User: A phenylalanine shares a strand with two arginines at this site on bacterial SsrA-binding protein. What does a nanobody need to bind there?

Target: MKIFNRRAKHDYFLLESIEAGIALTGNEAKSLLLGRAELGSSFVRIRDGEAWLVGVNIPPHGGIQGHDPLRLRKLLLNKEEITSLETKMKQQKLTLVPVSLYNKGRLIKAKLALARGKRQFEKREAKRRKDLDREAEIALKDR

Starting nanobody: EVQLVESGGGVVQPGGSLRLSCVASRILVSEHIMAWYRQTPGNQRDWLATIYPNGILLYADSVKGRFTVSRDNAKNTVYLQMNSLRPEDTALYYCRDVDDNYWGQGTLVTVSS

Modelled complex:
């Protein structure tokens, strides 16, 4: 099983990555093994020395009641890794996003990437490119 | 700090409609994952609906076709339109900012014949 965050490369410049475990319920694990999750707009929040996977929607397997598809899920990383990620996020103003979820034997893992949002960067780059394209078009016509 | 204030609850007959509002402060509802839940006494909160920053809407099977989540970014407000209400919809309804894991105080909806 492998589930991709298809919006990650669209929304972000992806930088270095790290693998983490995820604290899941049995029902969540069953849904993931069937490839059922929505990862768009999800991210990792570091709070009080712990890393939390936020906004991943894992629907219930078998229609159970009381299931919270947006439950906060603890990521299994050691303290050195969490500290390193938090420092880079603060110093470089980066976010941390899940790129994919996959099974590794009996365990479900997440590939996490440090990321910089494209929205503001793309707006500036798109405007610059549009200006350059217009100048080139004008130059071709001005013969 | 985030504050979420729900309103619009009340008493309504079966088959009736209500619109709940959740006014947010210190966050933009357009930038956070916002969700509605409800809770009856002695039970865990049940997820009902989510609105994502990109506009994706998700609903619990129990409310699909009857409830609609929406938002008004100019008023910084998330709505839950509840139609075809049933006695089992009687509950305390909560708005949640999923990004920061903050909850409102809830608004009571009573559906009685």
């Amino acid at each position: 099983m492998k589930i991709f965050n298809r919006r990650a490369k669209h929304d972000y410049f992806l930088l270095e990555s790290i693998e983490a475990g995820i604290a899941l319920t049995g029902n969540e694990a069953k849904s993931l093994l069937l490839g059922r999750a929505e990862l768009g707009s999800s991210f990792v929040r570091i709070r009080d020395g712990e890393a939390w996977l936020v906004g991943v929607n894992i629907p219930p397997h078998g229609g159970i009641q009381g299931h919270d598809p947006l439950r906060l899920r603890k990521l299994l990383l050691n303290k050195e890794e969490i500290t390193s990620l938090e420092t880079k996020m603060k110093q470089q103003k980066l976010t941390l996003v899940p790129v994919s979820l996959y099974n590794k034997g009996r365990l479900i893992k997440a590939k996490l990437a440090l990321a910089r949002g494209k929205r503001q960067f793309e707006k500036r780059e798109a405007k610059r490119r549009k200006d350059l394209d217009r100048e080139a078009e004008i130059a071709l016509k001005d013969r | 700090e985030v504050q979420l204030v729900e309103s619009g609850g009340g008493v309504v007959q079966p088959g009736g409609s209500l619109r709940l509002s959740c006014v947010a402060s210190r966050i933009l509802v357009s930038e956070h994952i916002m969700a509605w839940y409800r809770q009856t006494p002695g039970n865990q909160r049940d997820w009902l609906a989510t609105i994502y920053p990109n506009g994706i809407l998700l609903y619990a099977d129990s409310v699909k076709g009857r409830f609609t989540v929406s938002r008004d970014n100019a008023k910084n407000t998330v709505y839950l339109q509840m139609n075809s209400l049933r006695p089992e919809d009687t509950a305390l309804y909560y708005c949640r900012d999923v990004d920061d894991n903050y909850w409102g105080q809830g608004t009571l909806v009573t559906v009685s014949s």

Expert: The structures and binding effects here may be plausible, but all are computed, not measured. Each variant is compared with the reference, the best design so far, which is initially your nanobody. Numbering runs sequentially along each chain, without an antibody scheme.

User: Is there any binding benefit from T50Y/N54L/D99E?

Expert: In CDR2, T50 packs against target L70 and N54 grazes target R7 and S41. In CDR3, D99 rests on target F43 and hydrogen-bonds through its backbone to target R45. There is no benefit: the set is a severe predicted liability. No reliable pose emerges, perhaps because larger side chains crowd the interface.

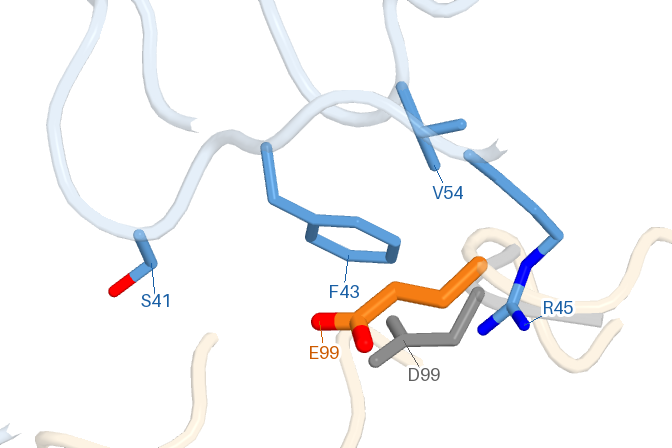
D99E overlaid on the earlier pose, with the old side chain gray, the new one orange, and target S41, F43, R45 and V54 blue. Each close-up shows one of several predicted models, with close polar atoms joined by dashes; the text counts only contacts that most of the models share.

User: Does L58N make the association less stable?

Expert: L58, in CDR2, lies against target N57. No, the modelled association becomes more stable, and this becomes the reference. The new asparagine only brushes that residue and the binder shifts, so a polar side chain may suit this polar neighbor better.

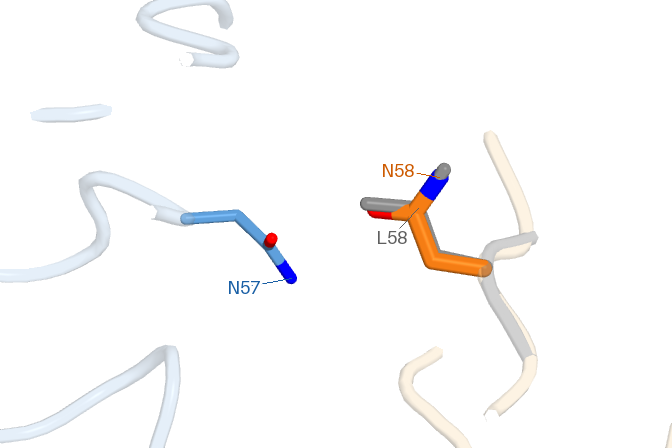
L58N beside target N57, with the old binder overlaid on the new pose.

User: Does N54Q/I56V/D99T sacrifice binding strength?

Expert: N54 now hydrogen-bonds to target S41, I56 in CDR2 has no steady partner, and D99 still meets target F43 and R45. No, predicted strength is preserved, and the reference stays. The replacements keep the same contacts, which probably explains the tie.

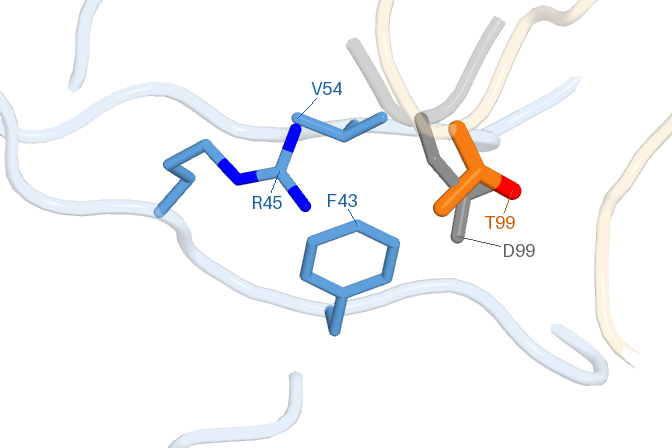
D99T near target F43, R45 and V54.

User: Would D99L be worth keeping for binding?

Expert: It replaces the same aspartate against target F43 and R45. No, predicted binding declines sharply. The binder has no dependable placement, suggesting that leucine is too bulky where threonine fits.

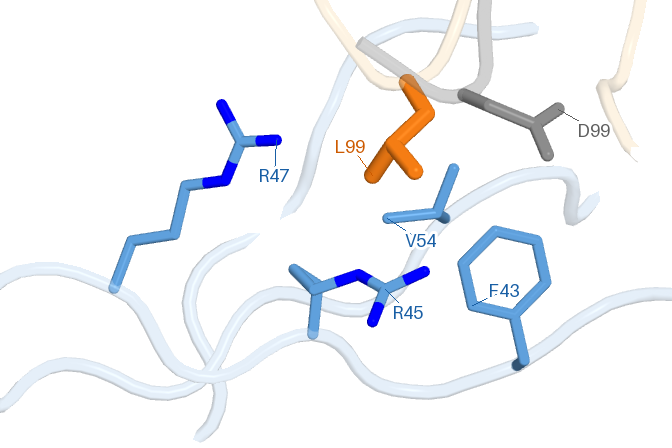
D99L near target F43, R45, R47 and V54.

User: Does binding benefit from P53I/N54Q/D99T?

Expert: P53, in CDR2, lacks a steady contact, while N54 bonds to target S41 and D99 meets target F43 and R45. Yes, the predicted benefit is large, and all three carry forward.

In a shifted pose, I53 packs against target F43 and T99 against target F43 and R45, while Q54 skims target Y12 and S41. Binder I33 gains target F43 and V54, and binder W47 gains target L70. Broader hydrophobic packing is the likely reason. The earlier tie containing N54Q/D99T points toward P53I, without isolating it.

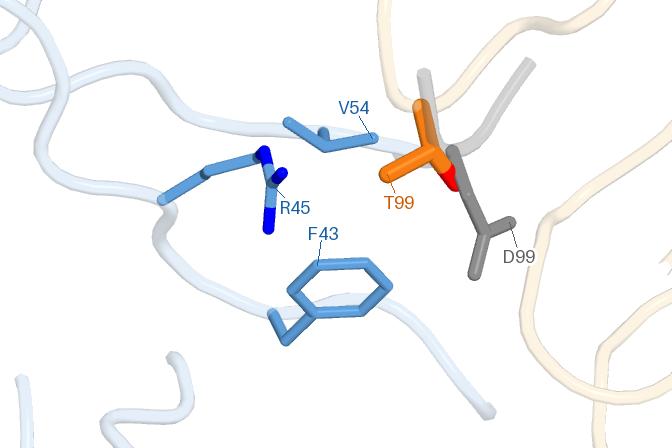
D99T beside target F43, R45 and V54.

User: Does D100A destabilize the association?

Expert: D100, in CDR3, forms salt bridges with target R45 and R47. Yes, the computed association is far less stable. Alanine hardly reaches either arginine, and a new backbone hydrogen bond from binder T99 to target R45 apparently cannot replace the charge pairing.

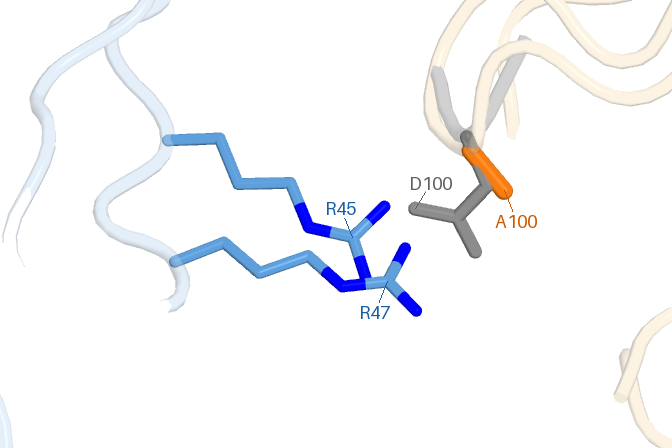
D100A beside target R45 and R47.

User: Does I53M/N58L/N101D cost binding strength?

Expert: I53 rests on target F43, N58 brushes target N57, and N101 in CDR3 lies against target L72. Yes, much predicted strength is lost. L58 packs against target E38 and N57, and D101 keeps its predecessor's contact, but M53 only grazes target S41. The packing recently gained by binder I33 and W47 disappears, which may account for the drop.

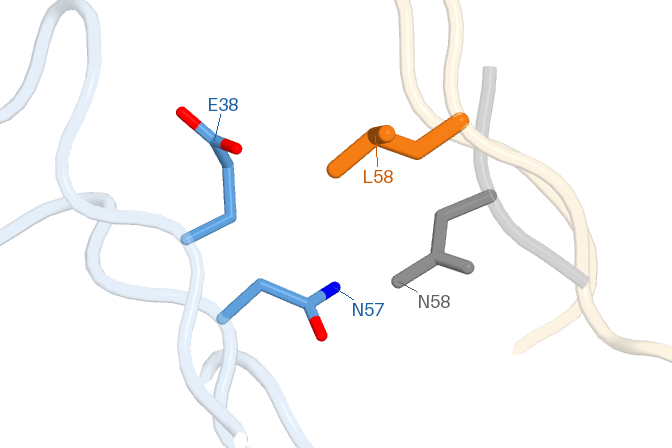
N58L near target E38 and N57.

User: If T50V/N58Q/V98M were adopted, would it be worth keeping?

Expert: T50 and CDR3's V98 both touch target L70, and N58 skims target N57. Not especially: predicted binding barely changes, so the reference stands. V50 and M98 retain the packing, Q58 hydrogen-bonds to target N57, and binder D100 and Y102 add hydrogen bonds to target R47. Binder I33 loses target V54, possibly offsetting those gains.

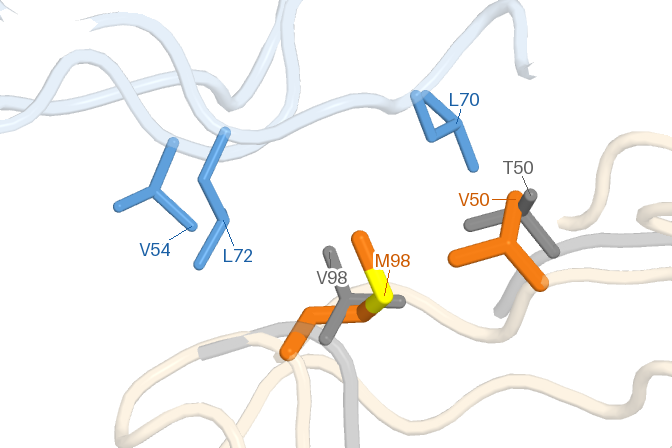
V98M and T50V near target V54, L70 and L72.

User: Any binding gain from I33Y/V98G/D100Q?

Expert: I33, in CDR1, sits against target F43 and V54, V98 covers target L70, and D100 pairs with target R45 and R47. None: it is a major predicted liability. No credible pose remains. Losing the charge plausibly hurts, as with D100A, though the other mutations may contribute.

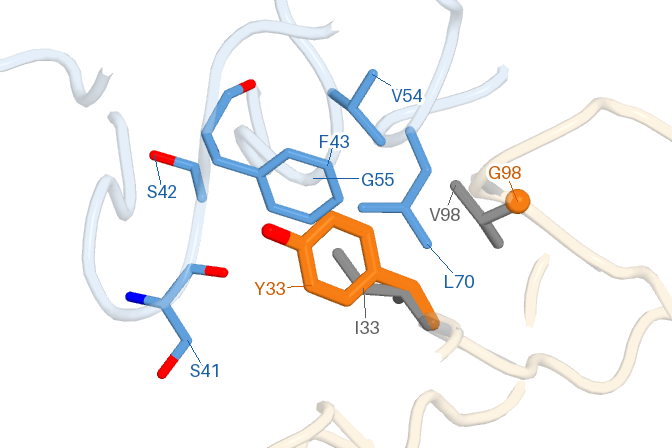
I33Y and V98G overlaid on the earlier pose, near target F43, V54, G55 and L70.

User: Is the complex less stable with A35I/R96K/T99F?

Expert: A35 in CDR1 grazes target L70, R96 in CDR3 forms a salt bridge with target D68, and T99 contacts target F43 and R45. Yes, it is predicted to be much less stable. Its arrangement is uncertain. Phenylalanine may be too large, echoing D99L, and lysine may not reproduce arginine's geometry.

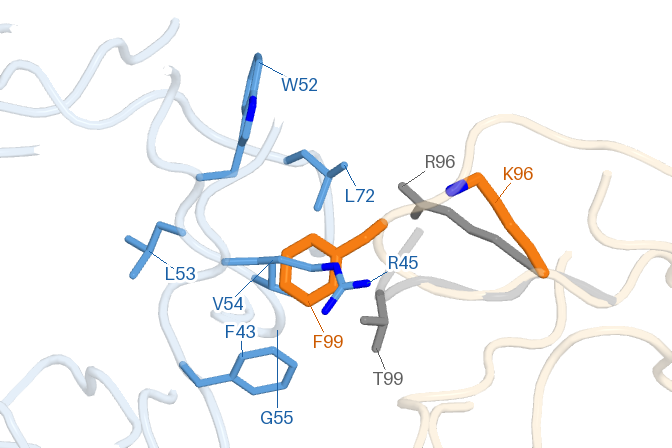
T99F and R96K overlaid on the earlier pose, near target F43, R45, V54 and L72.

User: Does I56N/N58D/R96H give up binding strength?

Expert: I56 now leans on target R7, N58 brushes target N57, and R96 pairs with target D68. Yes, expected strength falls steeply. There is no trustworthy pose to inspect, but histidine, shorter and mostly neutral, is probably a poor partner for that aspartate.

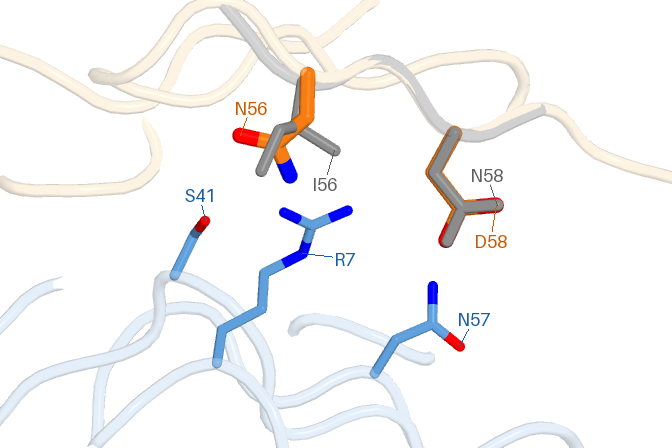
I56N and N58D overlaid on the earlier pose, near target R7, S41 and N57.

User: Would I53T/I56M/N101H be worth adopting?

Expert: The current residues pack against target F43, R7 and L72, respectively. No, modelled binding declines greatly. M56 reaches target E38 and G40, but T53 and H101 have no steady partners. Binder I33, V98 and T99 also lose contacts, suggesting a general loosening.

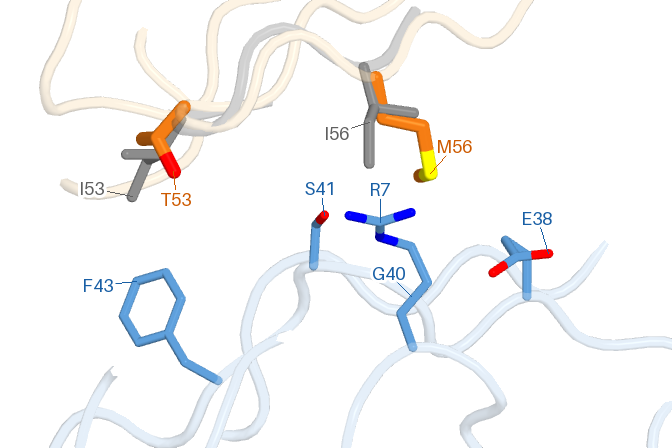
I56M and I53T near target R7, E38, G40, S41 and F43.

User: Is there a benefit from I53P/I56V/N58L?

Expert: I53 meets target F43, I56 meets target R7, and N58 skims target N57. No, it is a heavy predicted liability. The pose shifts, placing P53 against target S41 and L58 against target E38 and N57, with V56 lacking a steady contact. Binder I33 loses target F43 and V54, so the two reversions seem to undo the earlier packing.

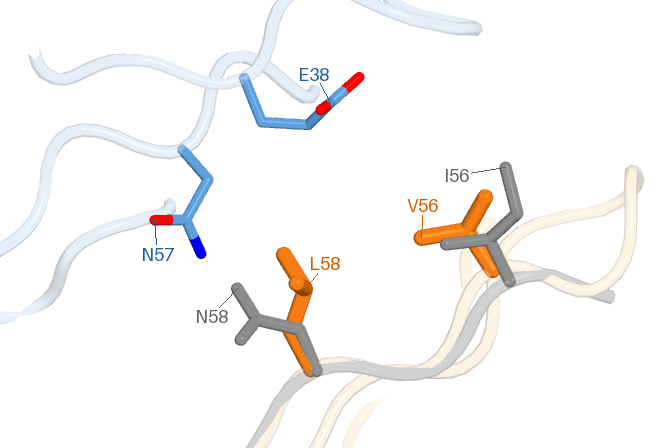
N58L and I56V with target E38 and N57, the old binder overlaid on the new pose.

User: Does I33Q/T50I/I56V make the association less stable?

Expert: I33 lies against target F43 and V54, T50 against target L70, and I56 against target R7. Yes, predicted stability drops sharply. No convincing pose is found. Polar glutamine may suit the hydrophobic patch poorly, though its effect is not isolated.

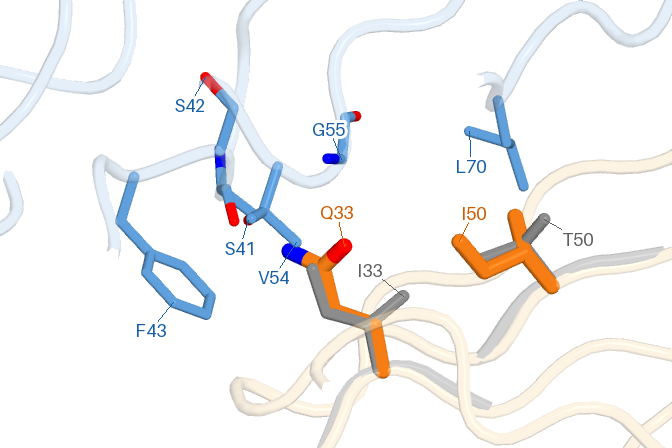
I33Q and T50I overlaid on the earlier pose, near target F43, V54, G55 and L70.

User: Does I56V/T99A/Y102N sacrifice strength?

Expert: I56 touches target R7, T99 packs against target F43 and R45, and Y102 in CDR3 grazes target R47. No, predicted strength improves, making this the reference. V56 only brushes target R7 and S41, and A99 lightly touches target F43, R45, V54 and L72. N102 has no steady partner, and binder N101 loses target L72. These sparser contacts do not explain the gain.

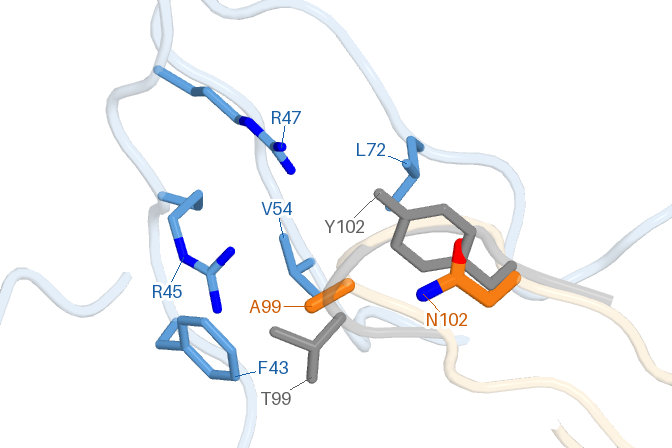
T99A and Y102N near target F43, R45, R47, V54 and L72.

User: Which design is best overall?

Expert: The one carrying P53I/N54Q/I56V/L58N/D99A/Y102N, which is predicted to bind far better than the start, with a confidently modelled interface.

Final nanobody: EVQLVESGGGVVQPGGSLRLSCVASRILVSEHIMAWYRQTPGNQRDWLATIYIQGVLNYADSVKGRFTVSRDNAKNTVYLQMNSLRPEDTALYYCRDVADNNWGQGTLVTVSS

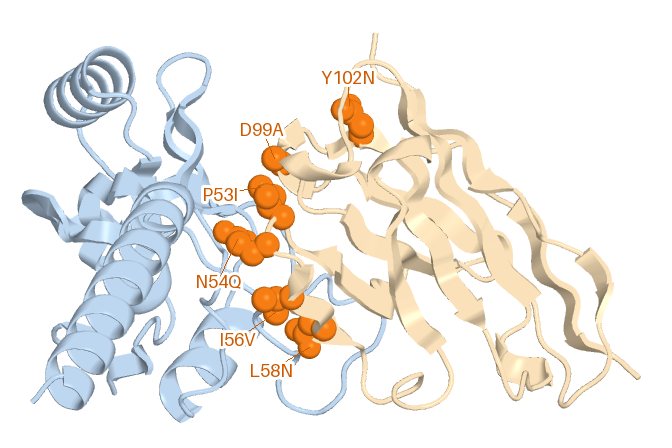
The final complex, with the target pale blue, the binder pale orange and side chains that differ from the start as orange spheres.

User: What does this target want from a binder?

Expert: The predictions favor hydrophobic packing supported by complementary charges. Binder I33 covers target F43 and V54, while binder W47, T50 and V98 gather around target L70. Acidic binder D100 pairs with target R45 and R47, and binder R96 and Y37 hold target D68. Binder Y52 and Q54 add hydrogen bonds to the target's G55 backbone and S41, respectively.

On the binder, they also favor a neutral amide at 58, a small residue at 99 and isoleucine at 53, although that isoleucine is not among the final design's main contacts. The clearest things to avoid are leucine at 58 or 99 and losing the charge at 100. Other large residues at 99, and replacements for I33, I53 or R96, look risky too, but that evidence comes only from combined mutations.